The target was an Hfq-related domain-containing protein from an unclassified Synechococcus.

Target sequence: MGLLTYRFSLADRAVVTDFNTGIPSVRRLQKVIKDRETLEVKLNTGDVFVGQLRWQDPDCLCLADAEGRESLLWRSAIAFIKVRPQS

Starting nanobody sequence: EVQLVESGGGLVQPGRSLTLSCAASGFTLSDYATGWYRQAPGKQRELVALISNGYTYYADSVKGRFTISRDNAKNSIYLQMNSLRPEDTALYYCAKGNTKTMNEYPERYPYWGQGTQVTVSS

Predicted complex (target, then binder):
């Protein structure tokens, strides 16, 4: 989408998109997407995902592995995220 | 049918290196998360390193010193251990999961080898 948010047939989009991009964690992840950094994401279950963050929304992160397979990870299930140094 | 056989353990002095090997049979390595765990006497089994989907994951205590790798043609997984310390002394196990998903907890892994002992002592 361009510089302006246009109203579509989805009239309540602004209401359901309560996504505060001013939060430092969100801004850091926006840079992760832009810079194509690799994340290590540990879930509360102990599961570990490593990959590149393709997009984020208020509840979810989309992480792609080396073969391009996407996993949608709910923020509430995440214990922590580490950003790997770019080599 | 699934078998994992570790080798390469031994007694070494602090600061030296060892390479552990895990010969796998009964499954294709690239289809599953695999890796290394270790257990020191009186302690619980803990993660060392995992490999899956072209990515690796390490416990903080070994990061920068240990390197996991695999050779799909030989169906084998390796752990290169550099700069060994006395606290690395443990029985080292190779493990296989049921999916490509890596998990740090040993209880999530159904398949294990017998282990190979690494002892680091002056």
């Amino acid at each position: 989408m361009g510089l302006l948010t246009y109203r579509f047939s989805l009239a309540d989009r602004a209401v359901v998109t309560d996504f505060n991009t001013g939060i430092p964690s969100v801004r850091r992840l926006q840079k992760v997407i832009k810079d194509r950094e690799t994340l290590e994401v540990k879930l509360n279950t102990g599961d570990v995902f490593v990959g590149q963050l393709r997009w984020q929304d208020p509840d979810c992160l989309c992480l792609a592995d080396a073969e391009g397979r996407e996993s949608l990870l709910w923020r509430s299930a995440i214990a922590f995220i580490k950003v790997r140094p770019q080599s | 049918e699934v078998q994992l056989v570790e080798s390469g353990g031994g007694l070494v002095q602090p600061g030296r290196s060892l390479t552990l090997s895990c010969a796998a049979s009964g499954f294709t390595l690239s289809d599953y998360a695999t890796g290394w765990y270790r257990q020191a006497p009186g302690k619980q089994r803990e993660l060392v390193a995992l490999i899956s989907n072209g990515y690796t994951y390490y416990a903080d205590s070994v990061k920068g010193r240990f390197t996991i790798s695999r050779d799909n043609a030989k169906n084998s997984i390796y752990l290169q251990m550099n700069s060994l310390r006395p606290e690395d002394t443990a029985l080292y196990y190779c493990a296989k999961g049921n999916t490509k998903t890596m998990n740090e907890y040993p209880e999530r892994y159904p398949y294990w080898g017998q282990g190979t002992q690494v002892t680091v002592s002056s």

All structures and binding outcomes here were computed, and none was measured.

## Round 1: K100→R

In the predictions, K100→R in CDR3 appeared to compromise binding. The lysine had formed a salt bridge with target E67 while lying near the like-charged R69. The arginine variant could not be placed reliably, so its contacts offered no explanation. The starting design remained the template, the best design so far and the basis for the next substitution.

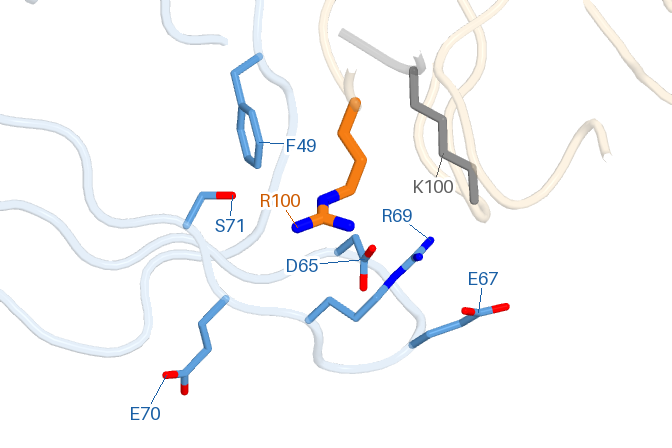
K100→R, with the old side chain in gray, the new in orange and target residues, including D65, E67 and R69, in blue. Only one of the repeated predictions is pictured each time, with dashes for its possible hydrogen bonds; the text goes by what most predictions agree on, which may be fewer bonds.

## Round 2: N53→H

Compared with the template, the N53→H variant ranked lower for predicted binding. This CDR2 asparagine had hydrogen-bonded to target D65. A bulkier ring may have been hard to accommodate, though the modelled arrangement was too uncertain to tell. The substitution was dropped.

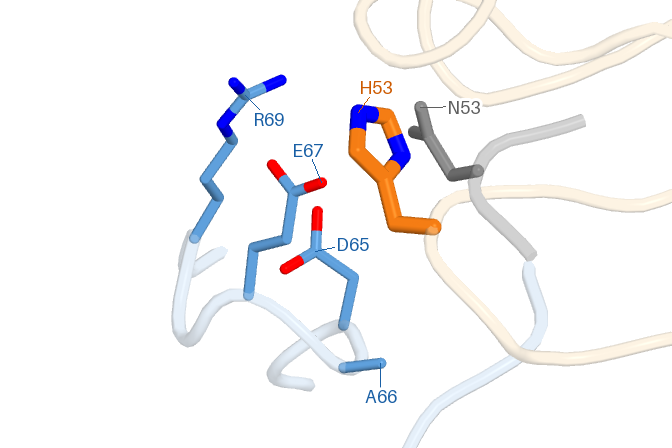
N53→H beside target D65, A66, E67 and R69.

## Round 3: S30→R + N53→G

For S30→R + N53→G, the computed verdict was better binding. In CDR1, S30 had made no lasting contact, whereas R30 formed a salt bridge with target E67 and rested against R69 despite their like charges. G53 exchanged the side-chain bond to target D65 for a backbone-to-backbone hydrogen bond with A66, perhaps because glycine let the loop approach more closely.

Binder R70 and N72 also engaged target E67, and binder D31 paired with target R69, while binder D60 lost its salt bridge to target K82. Neither substitution could be credited alone, and both entered the template.

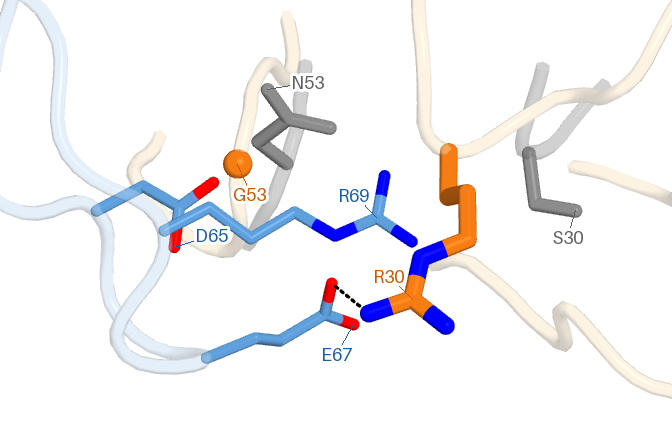
S30→R + N53→G with target D65, E67 and R69.

## Round 4: T101→K

In the T101→K variant, predicted recognition of the target was far poorer than in the template. This CDR3 threonine had lain against target D47 and F49. No dependable placement emerged for the variant, but a charged amine may have been costly to bury beside the aromatic ring, even with an aspartate nearby. Threonine stayed.

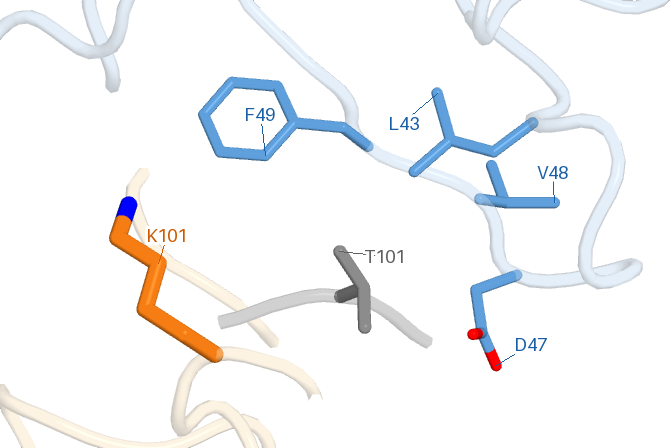
T101→K laid onto the earlier design's pose, with target L43, D47, V48 and F49.

## Round 5: T101→M

The T101→M variant's predicted affinity stayed about level with the template's. Methionine kept the contacts with target D47 and F49 and reached L43 as well, while binder K100 lost touch with target F49. A long, uncharged side chain thus seemed to fit, suggesting that lysine's problem had been charge more than length. The template was unchanged.

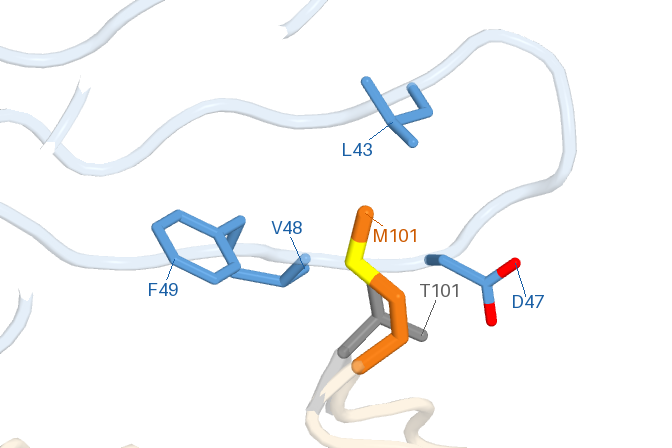
T101→M among target L43, D47, V48 and F49.

## Round 6: T56→G + T101→I

As modelled, T56→G + T101→I appeared to boost binding. Position 56 in CDR2 bonded to target R84 through its backbone, an interaction glycine preserved. Isoleucine, branched like threonine but nonpolar, lay against target D47, without a steady F49 contact in this model.

Binder Y57 gained contacts with target E40 and V50, and binder K63 paired with target E40, while the salt bridge from binder D31 to target R69 disappeared. The gain could not be assigned to either substitution, and both were carried forward.

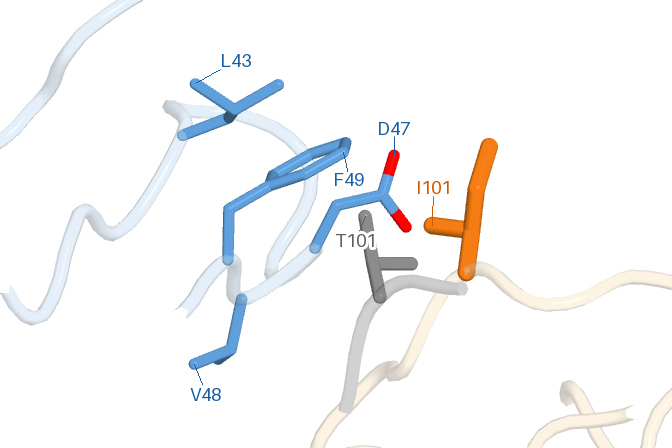
T101→I with target L43, D47, V48 and F49.

## Round 7: G53→K

Set against the template, the G53→K variant ranked lower for computed binding. Lysine leaned on target D65, but the backbone bond to A66 was lost, as were the salt bridges from binder R30, R70 and K100 to target E67. A side chain here probably pushed the binder away from that target loop. Glycine was retained.

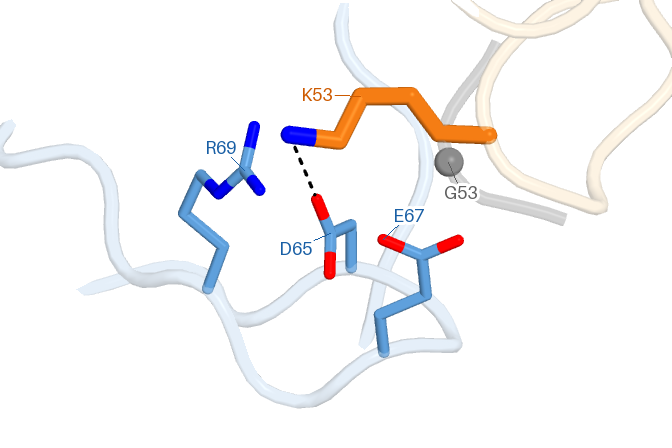
G53→K near target D65, E67 and R69.

## Round 8: G53→S + I101→T

For G53→S + I101→T, the prediction was weaker binding. Serine kept the backbone bond to target A66 and added hydrogen bonds to D65 and R69, while the restored threonine touched target D47 and F49. However, binder R70 lost its salt bridge to target E67. Extra hydrogen bonds did not ensure a gain, and either substitution could have caused the decline. Neither was kept.

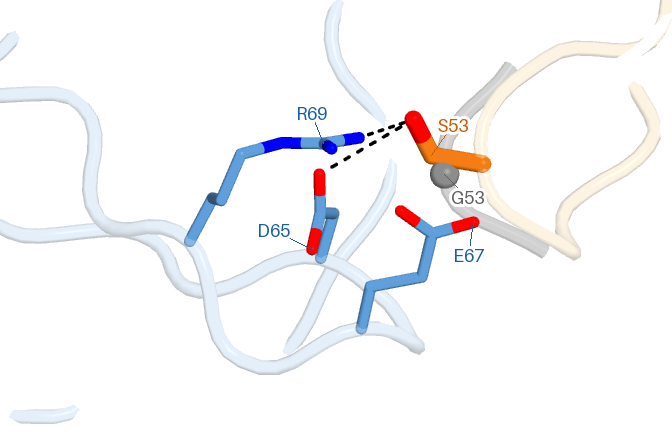
G53→S with target D65, E67 and R69.

## Round 9: K100→R

With K100→R made on the current template, modelled recognition of the target improved. Like lysine, arginine paired with target E67 and lay against R69, so the contacts did not explain the gain. The same substitution had ranked lower in round 1, which suggested that its effect depended on the changes adopted since. R100 joined the template.

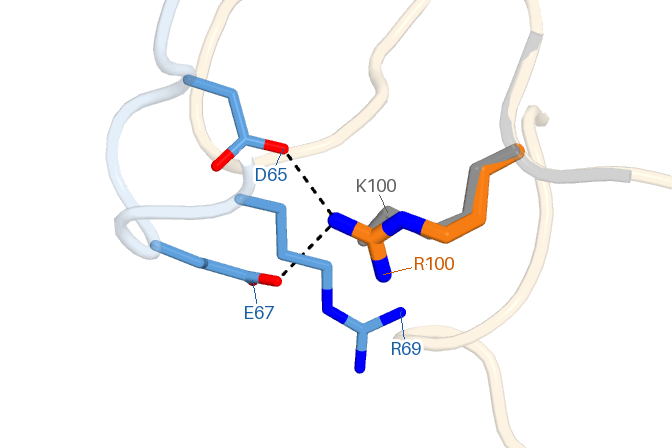
K100→R beside target D65, E67 and R69.

## Round 10: R100→S

The R100→S variant's affinity was expected to stay roughly level with the template's. Serine gave up the salt bridge to target E67 and only grazed R69. That bridge seemed dispensable, possibly because binder R30 and R70 also engaged the same glutamate. The template kept arginine.

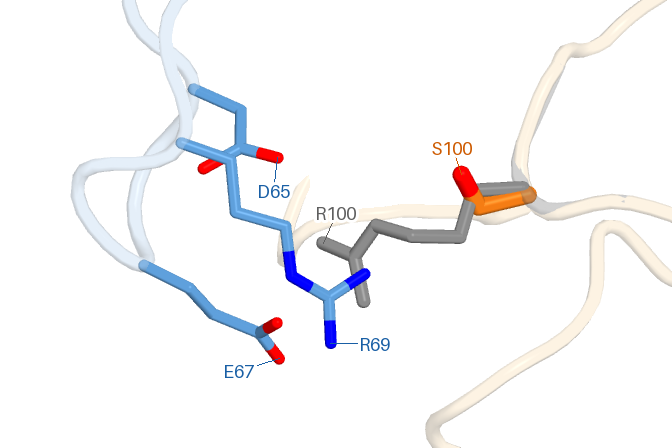
R100→S near target D65, E67 and R69.

## Round 11: R100→Q + R108→S

By computation, R100→Q + R108→S appeared about neutral for binding. Glutamine replaced the salt bridge to target E67 with a hydrogen bond to R69. Further along CDR3, S108 lost the arginine's links to target D47 and the T45 backbone. Relief of repulsion near target R69 may have offset these losses, or the links may have contributed little. The pair was not adopted.

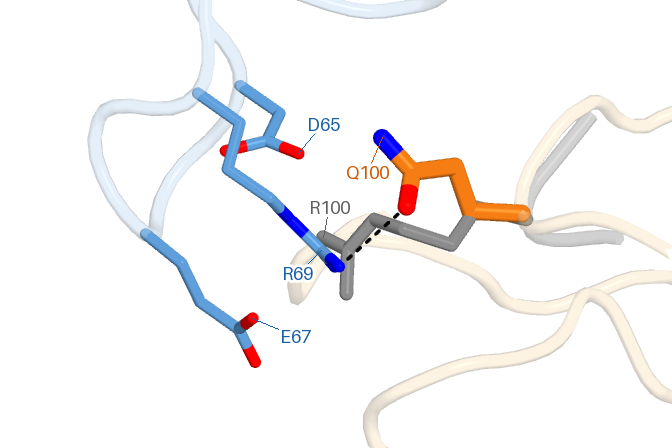
R100→Q with target D65, E67 and R69.

## Round 12: Y55→H

Benchmarked against the template, the Y55→H variant ranked about equally for predicted binding. This CDR2 tyrosine had spread across target T38, V50, G51, D65 and A66. Histidine still covered V50, D65 and A66 and added a hydrogen bond to the A66 backbone, so a smaller ring seemed sufficient. Tyrosine remained.

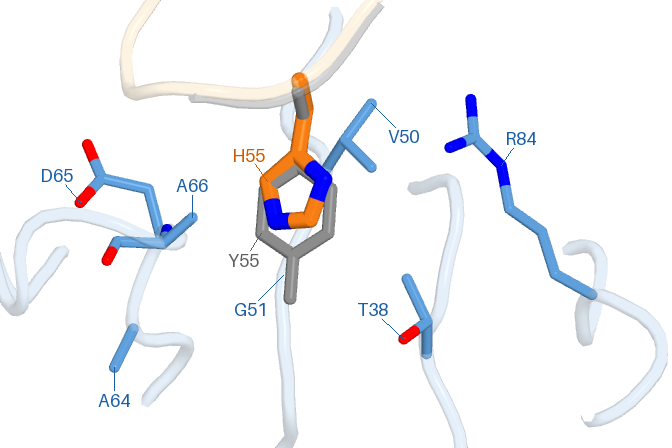
Y55→H among target T38, V50, G51, D65 and A66.

## Round 13: Y57→F

For Y57→F in CDR2, the computed call was no real difference. Phenylalanine rested on target E40, V48 and V50 just as tyrosine had, implying that the hydroxyl added little. The template stayed as it was.

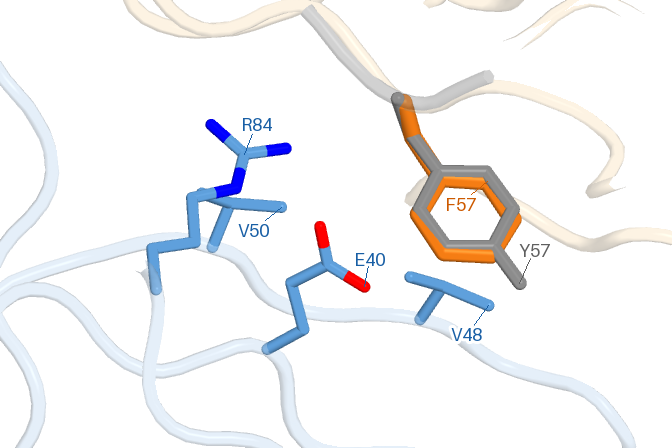
Y57→F beside target E40, V48 and V50.

## Round 14: G53→T

In the G53→T variant, predicted recognition was poorer than in the template. Threonine touched target D65 but lost the backbone bond to A66, as lysine had. This again suggested that the position needed glycine's small size or backbone freedom, and G53 was kept.

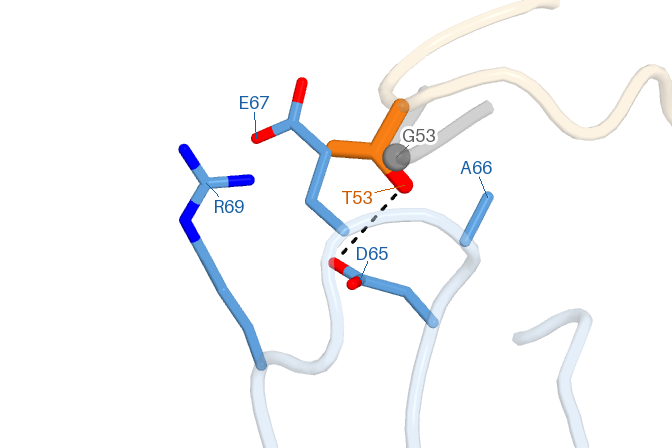
G53→T with target D65, A66, E67 and R69.

## Round 15: R30→A + G53→S

The R30→A + G53→S variant's modelled affinity sank below the template's. Alanine removed a salt bridge to target E67, while serine bonded to D65 and preserved the backbone link to A66. The missing bridge was a plausible cause, but serine had also been part of the decline in round 8, so their effects could not be separated. Both were discarded.

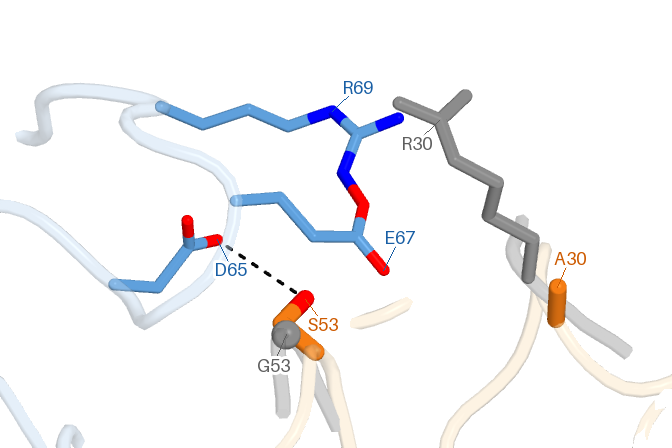
R30→A + G53→S near target D65, E67 and R69.

## Round 16: N103→H + E104→R

In the models, N103→H + E104→R in CDR3 appeared to weaken binding. Histidine kept a hydrogen bond to target D47 but lost asparagine's bond to the T45 backbone and its close fit against G46 and D47. Arginine bonded to the target's G46 backbone, yet turned a salt bridge with K42 into a meeting of positive charges. That reversal probably hurt, although it was not tested alone. Neither substitution was kept.

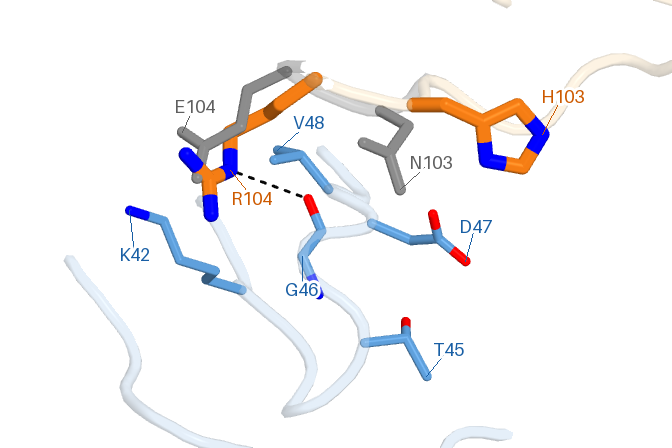
N103→H + E104→R with target K42, T45, G46 and D47.

## Round 17: Y57→S

Relative to the template, the Y57→S variant ranked lower for predicted binding. Serine hydrogen-bonded to target E40 but no longer covered V48 and V50. Since phenylalanine had been tolerated, the ring's cover of these nonpolar strand residues seemed to be what mattered. Y57 stayed.

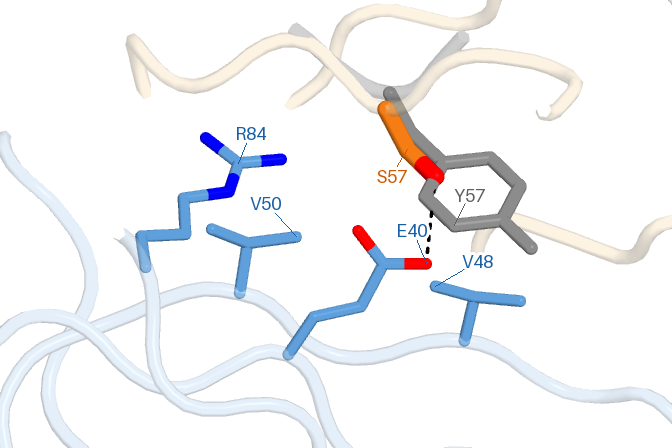
Y57→S near target E40, V48 and V50.

## Round 18: Y105→D

For Y105→D in CDR3, the predicted result was better binding. Tyrosine had rested on target G46, whereas aspartate made no persistent contact. Nearby, binder N103 traded its close fit against target G46 and D47 for a hydrogen bond to the G46 backbone. The loop may have settled more favorably, but the contacts gave no clear explanation. D105 was adopted.

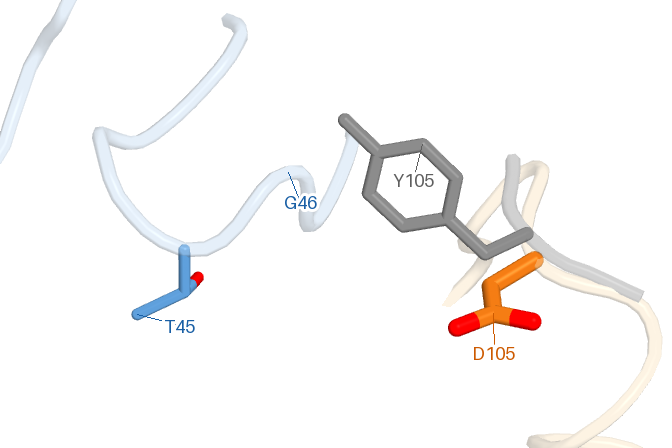
Y105→D beside target T45 and G46.

## The resulting design and the target's preferences

The best design carried S30→R + N53→G + T56→G + K100→R + T101→I + Y105→D. It ranked far above the start for predicted binding, with a confidently modelled interface.

Final sequence: EVQLVESGGGLVQPGRSLTLSCAASGFTLRDYATGWYRQAPGKQRELVALISGGYGYYADSVKGRFTISRDNAKNSIYLQMNSLRPEDTALYYCAKGNTRIMNEDPERYPYWGQGTQVTVSS

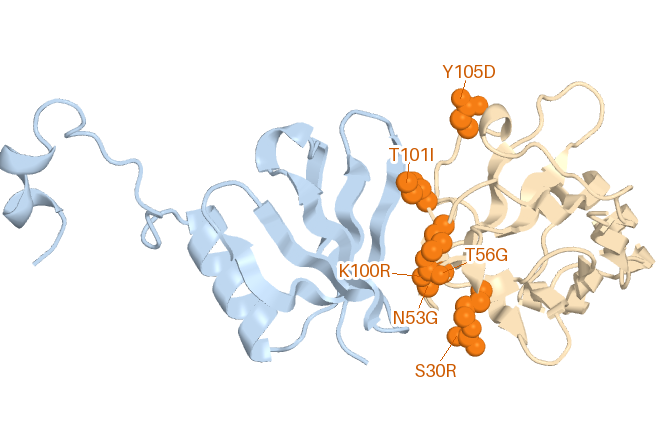
The final complex, with the target in pale blue, the binder in pale orange and side chains changed from the start as orange spheres.

At the target's D65 to R69 segment, the predictions favored glycine at binder position 53, bonded backbone to backbone with target A66, and arginines at binder positions 30 and 70 to pair with target E67. Binder R100, finally paired with target D65, outranked lysine only in the later template, and uncharged polar residues did about as well.

Along the target's strands, they favored rings at binder positions 55 and 57 over the surface around target V48 and V50, and an uncharged residue at binder position 101 beside target F49. The rest of CDR3 held on through the backbone of M102 at target V48, the amide of N103 at target T45 to D47, and the acid of E104 at target K42. Aspartate was preferred to tyrosine at binder position 105.

On the binder, the predictions argued against adding a side chain at 53, removing the ring at 57, combining histidine at 103 with a charge reversal at 104 and, most strongly, placing lysine at 101.